The target is a bacterial dTDP-4-dehydrorhamnose 3,5-epimerase, with the sequence: MTRVIETPLPGVLLIEPGVFGDARGFFVESFRASWLRDAGVDATFVQDNQSRSRRGVLRGLHYQRVNPQGKLVHAARGAVYDVAVDIRHGSPFFGRWFGAQLDDVSHRMLWIPPGFAHGFCVLSDEADFAYKCTQYYDPDSDAGVRWDDPAIGIDWPDSGAPYQLSDKDRRQPPLAELAAGAPGMLPAYGSAR

The starting design is a 63-residue minibinder, with the sequence: MSEREREREYMERFLERLRREPRDIAKYAVLLSPGWVRFLKALLGDEEGRKAVEEFRRLREER

Folding the sequences together gives this model.
């Protein structure tokens, strides 16, 4: 029995699908359009992505300045700690974040609306991270927020070793710098539902 | 209703739901982070925010 659960961040939803298992393994619906529709979310997915990463890899925090993406994310194998940050300029929850473990035991998923930054770090030896997007990747608007921005204050799990990030992700600006920048550096509150 | 009033009502409804669904409490440890605690106090008022955090912590410990 699938549950769609509100989080402390308005618009961010946690989805706990029903999982059927026996000695051979498991079966789970990895997507059903009614999950979001029945929760009042009008989402049309146009692109699916998958990555494989090893323990300690951290990717994020990513967003698109123009054509912001809604994302439905899960770990197809392994475990990650997945984070959404409200970066909509003018939002009452601006800079607030939510994080959850996503793994191949619970199969829980996170719906992250357009206008949120997204990232994750790998908690298992290896993780296959999969997600559906409501907008195509737009390299001209691809952007990021610093993963360890103290103003956001994400409690990334401590594994006892430094996380491994790409050079690009390591060098992203803090949220305050983006908010103080030119118009259009961040999605606007009320423009992405 | 103002944006702040709307968001306060969202948070109050969310916290009330957690009181009724204790099996979900472990999922929201984020609410105990320093930034979230400061935000809750600003949104709900210092006393009400403190009470909400203390109640949430207590409910987590009982689980």

The site on the target comprises strand residues R3, I5, E6, L14, E16, R96, W97 and F98, together with loop residues T7 to P10, P92, F93, R108 and Y189. Three binder helices meet this surface. Each mutant of the binder is compared with the parent sequence, meaning the best design at that point. All structures are computed, and every effect on binding is a prediction drawn from them rather than a measurement.

Against the target, the S33V variant is predicted to perform far worse than the parent sequence. S33 lies in a binder loop and only grazes target W97 and D155, yet valine leaves no reliable pose. Such slight contacts do not explain the loss; the loop may need a small, polar residue.

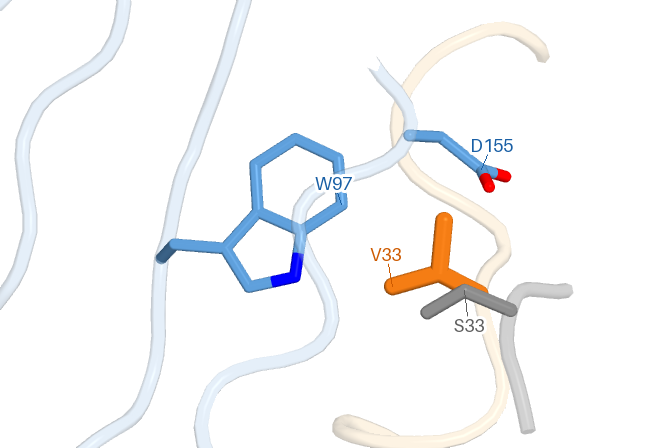
S33V beside target W97 and D155, with the old side chain in gray, the new one in orange and target residues in blue. Each close-up shows one of several predicted models, with close polar atoms joined by dashes; the text counts only contacts that most of the models share.

For mutant G35A, predicted binding is diminished. In helix 3, the glycine backbone hydrogen-bonds to target R96. Alanine loses this bond and merely brushes target R96, A151 and I152, suggesting that even a methyl group obstructs the close approach.

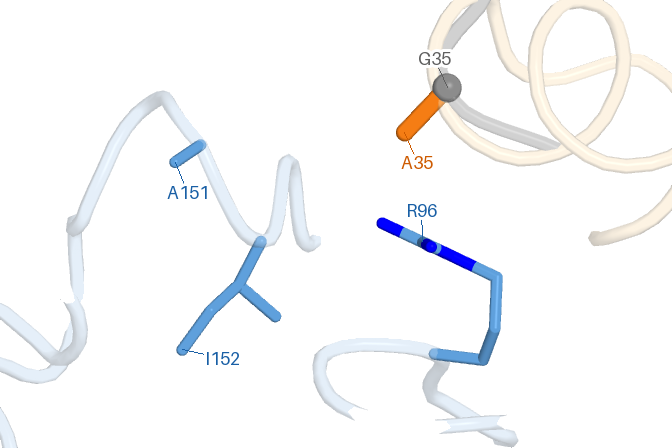
G35A with target R96, A151 and I152.

The sequence containing F39Y is modelled to bind far more loosely. F39, in helix 3, rests against target F93 and R96, whereas the tyrosine mutant cannot be placed with confidence. The added hydroxyl may find neither room nor a polar partner.

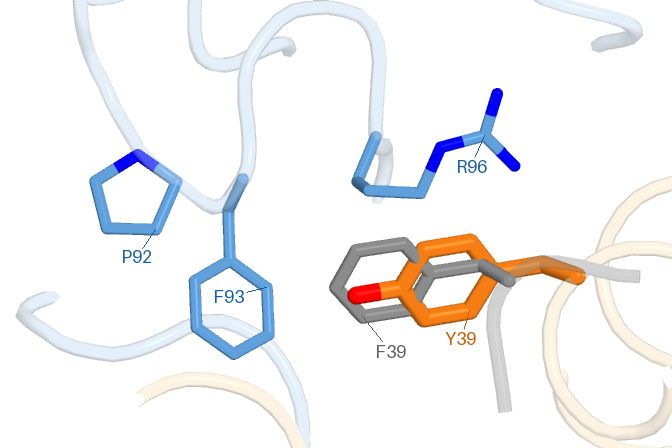
F39Y with target P92, F93 and R96.

The Y10L variant is expected to lose much of its affinity. From helix 1, Y10 hydrogen-bonds to the backbone of target T7 and lies against target L9 and P10. Leucine gives no dependable pose, plausibly because it supplies neither the hydroxyl nor the flat ring.

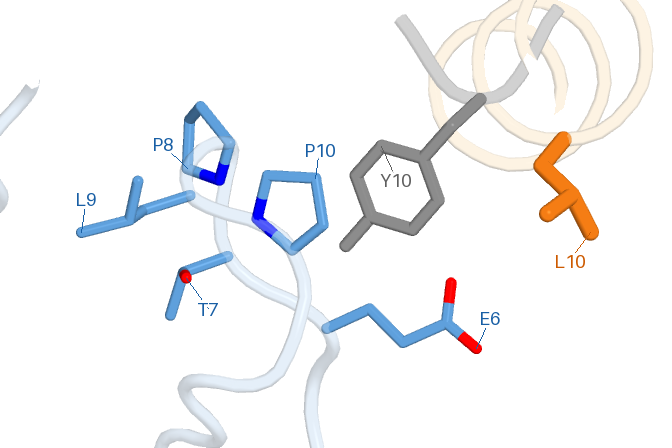
Y10L with target residues E6 to P10.

The Y28P variant is predicted to perform worse than the parent sequence. Y28, in helix 2, covers target T7, P8 and F98 and hydrogen-bonds to the target E6 backbone. Proline makes no stable contact. Binder E3 also loses its packing against target Y189, and binder R17 its bond to the target E6 backbone, so proline probably distorts the helix besides removing the ring.

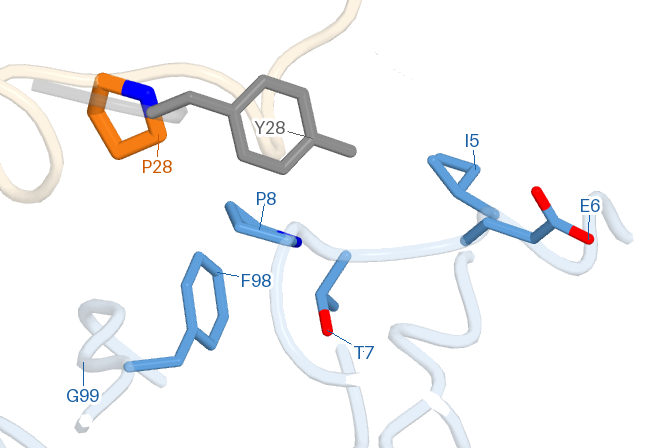
Y28P with target I5 to P8, F98 and G99.

For mutant V30A, computed binding is weakened. The helix 2 valine touches target W97 and F98, but alanine reaches only W97, and binder R23 no longer packs against target R3. A methyl group appears too small to cover this aromatic patch.

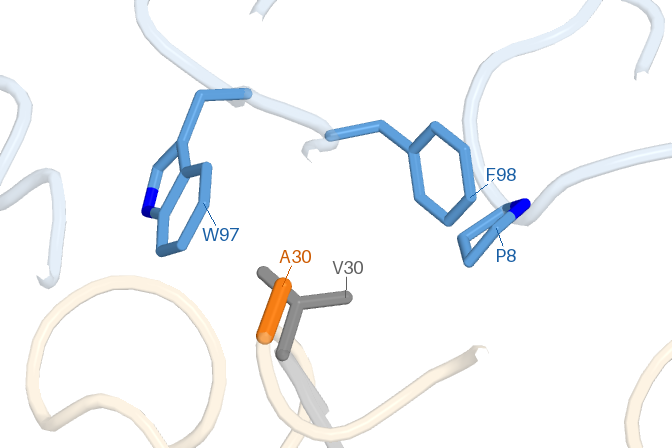
V30A with target P8, W97 and F98.

The sequence containing F14Y is predicted to bind far more loosely. F14, in helix 1, lies across target E6, T7 and P8, while tyrosine retains only T7 and P8. Binder R17 gains a salt bridge to target E6, but binder R23 loses its packing against target R3. The hydroxyl may be costly to accommodate here.

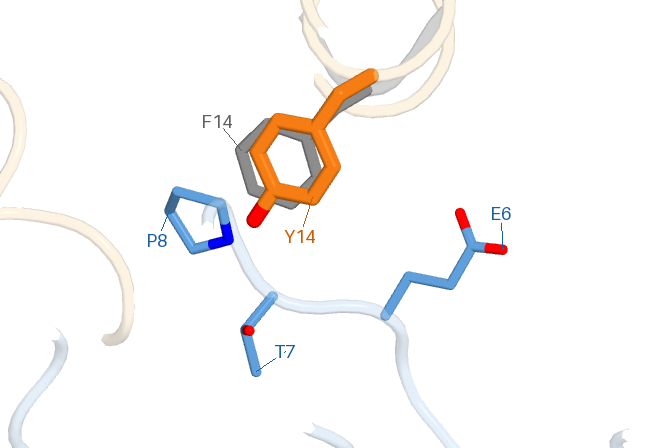
F14Y with target E6, T7 and P8.

The L31Y variant is expected to suffer a large loss of affinity. L31 extends from helix 2 onto target P8, and with tyrosine the pose becomes uncertain. A long, rigid side chain may not fit the space that leucine occupies.

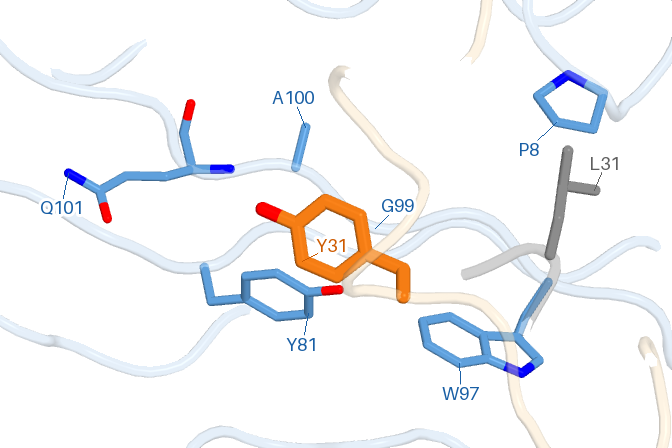
L31Y laid onto the parent's pose, with target P8, Y81, W97 and G99 to Q101.

Against the target, the F14I variant is computed to perform far worse than the parent sequence, and no trustworthy pose emerges. Isoleucine is hydrophobic, but its branched shape probably cannot reproduce the flat face that phenylalanine presents to target E6, T7 and P8.

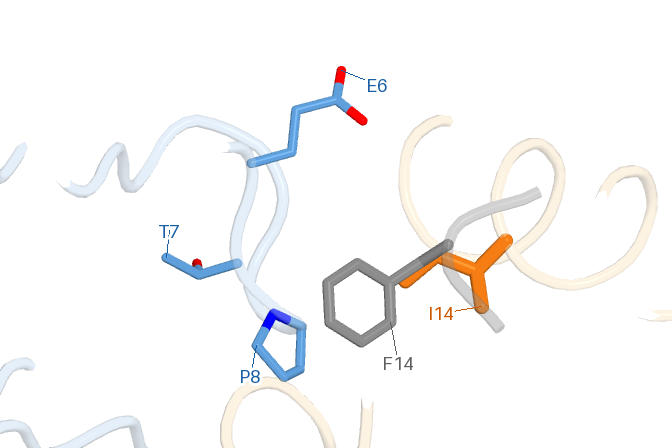
F14I laid onto the parent's pose, with target E6, T7 and P8.

For mutant L31F, predicted binding is reduced. Phenylalanine still touches target P8, but packing is lost between binder E3 and target Y189 and between binder R23 and target R3. Taken with L31Y, this suggests that a ring here displaces the binder, and that a hydroxyl aggravates the misfit.

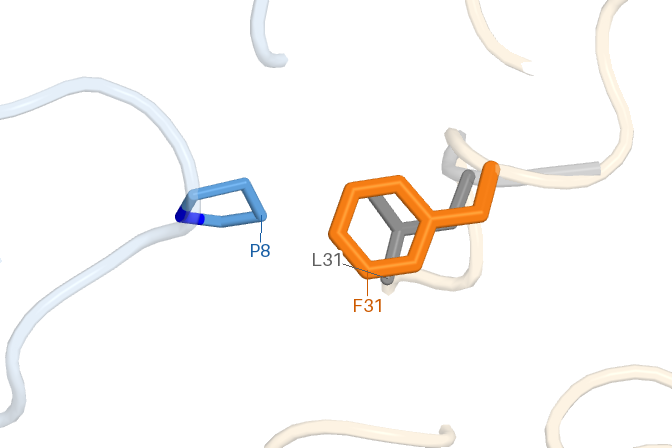
L31F with target P8.

The sequence containing F14S is modelled to bind far more loosely. Serine removes the ring that covers target E6 to P8, and the binder has no well-defined placement. All three replacements point to a need for an unsubstituted, nonpolar ring.

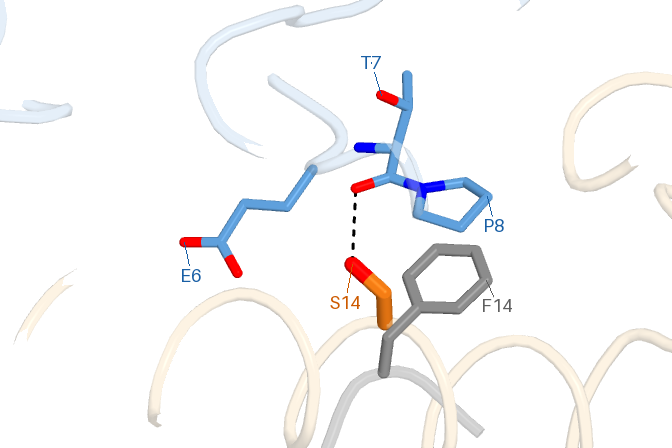
F14S with target E6, T7 and P8.

The Y28F variant is expected to gain affinity. Phenylalanine gives up the hydrogen bond to the target E6 backbone, but keeps target T7, P8 and F98 and also reaches target I5. Since proline forfeits the packing and fares worse, the ring seems to be what matters; the hydrogen bond may not repay the cost of taking a hydroxyl out of water. Y28F is carried forward into the parent sequence.

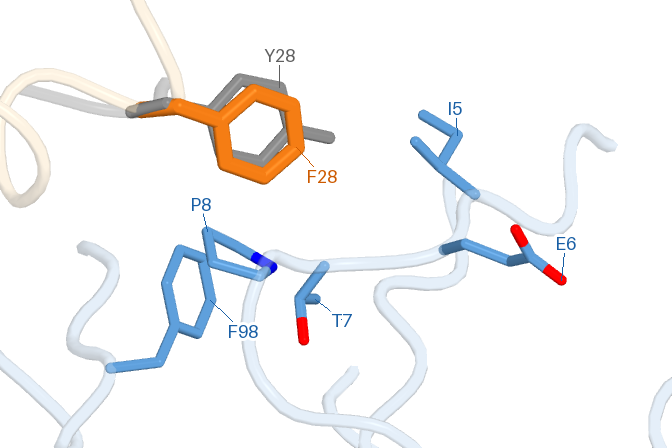
Y28F with target I5 to P8 and F98.

The F39M variant is predicted to perform worse than this new parent sequence. Methionine touches target F93 and R96 just as phenylalanine does, so the contacts alone do not explain the decline. Considered alongside F39Y, it suggests a preference for a side chain that is both rigid and nonpolar.

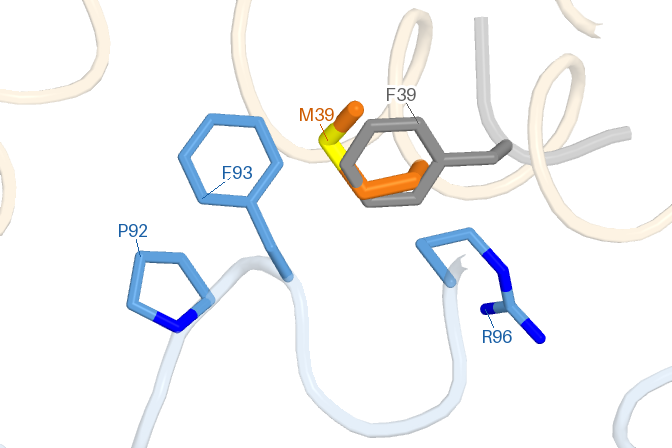
F39M with target P92, F93 and R96.

For mutant R23W, modelled binding is diminished. R23, in helix 2, packs against target R3 despite their shared positive charge. Tryptophan removes the repulsion but scarcely reaches R3, so the lost packing may outweigh any electrostatic relief.

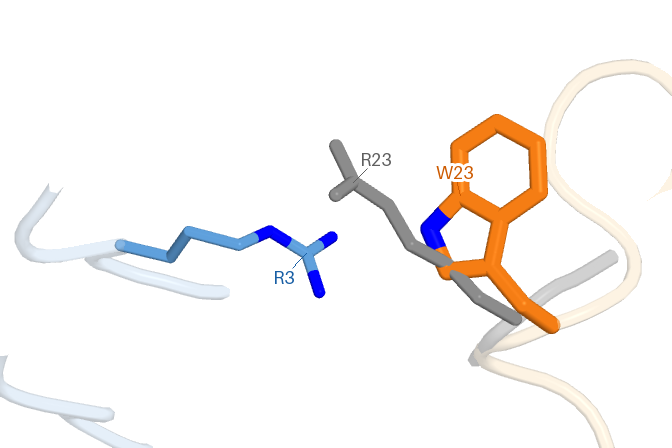
R23W with target R3.

The sequence containing W36M is predicted to bind far more loosely. W36, in helix 3, nestles among target P8, L9, F93 and R96 and hydrogen-bonds to the target W97 backbone. Methionine yields no credible pose, probably because it lacks both the breadth of the indole and its NH donor.

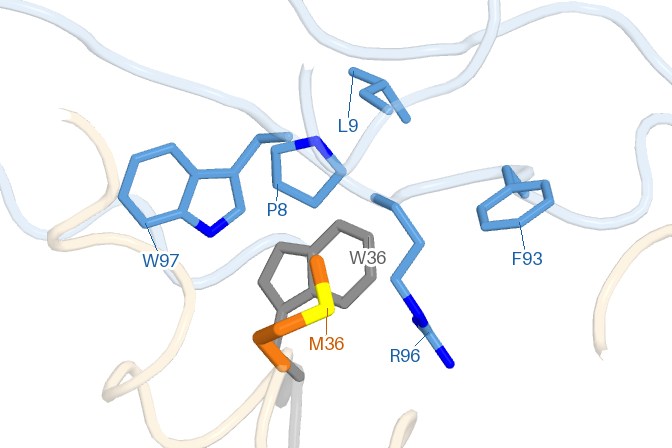
W36M with target P8, L9, F93, R96 and W97.

The E7A variant is expected to gain affinity. In helix 1, glutamate and alanine both pack against target P92 and F93, so the gain involves no new partner. Alanine may help by removing a charge from a nonpolar patch and by favoring the helix. E7A joins Y28F in the parent sequence.

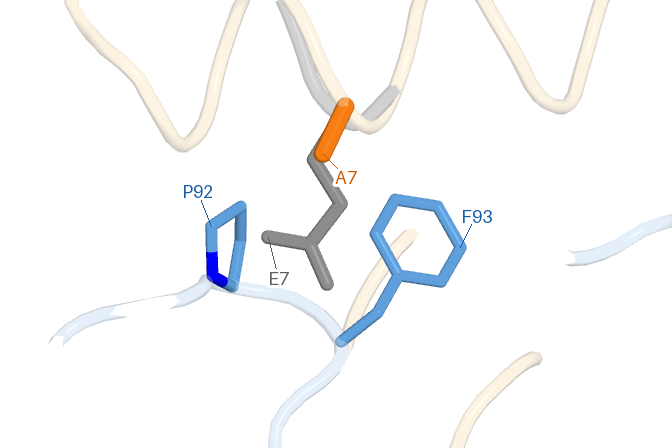
E7A with target P92 and F93.

Introduced into this updated parent sequence, F14Y is predicted to perform worse, though the loss is smaller than before. Tyrosine now keeps contact with target E6, T7 and P8, leaving the hydroxyl itself, rather than lost packing, as the likely liability.

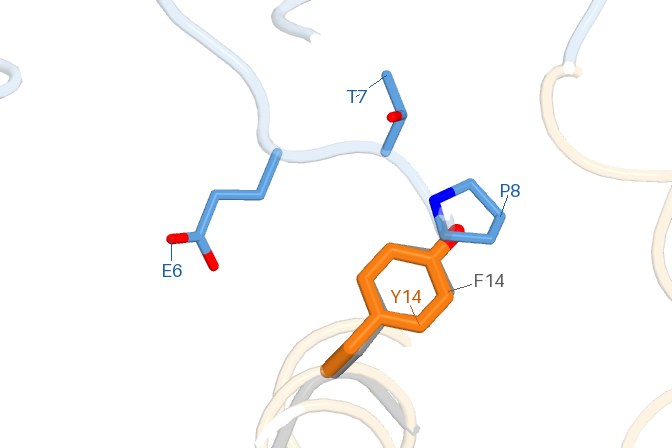
F14Y in the updated parent sequence, with target E6, T7 and P8.

The best design overall carries E7A and Y28F. It has a confidently modelled interface and is predicted to bind far better than the starting design. Its sequence is: MSERERAREYMERFLERLRREPRDIAKFAVLLSPGWVRFLKALLGDEEGRKAVEEFRRLREER

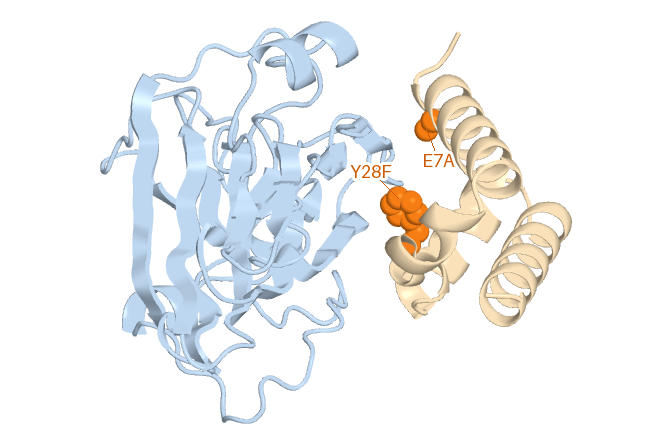
The final complex, with the target in pale blue, the binder in pale orange and the side chains that differ from the start as orange spheres.

For this target, the predictions favor closely fitted nonpolar side chains around P8 and the nearby F93, W97 and F98. On the binder, this means phenylalanine at 14, 28 and 39, valine at 30, leucine at 31 and alanine at 7. Rings that also hydrogen-bond to the target backbone are favored at Y10 and W36. G35 is best left free to approach target R96, with S33 retained in the loop and R23 beside target R3. Binder D24 and K27 form salt bridges to target R3 and E16, although their contribution is untested.

The predictions disfavor hydroxyl-bearing rings at binder positions 14, 28, 31 and 39, added bulk at 31, 33 and 35, a smaller side chain at 30, glutamate at 7, and non-aromatic replacements for the interface rings. They thus favor nonpolar packing of the right shape, with polar groups judged position by position, since a modelled hydrogen bond does not always repay its cost.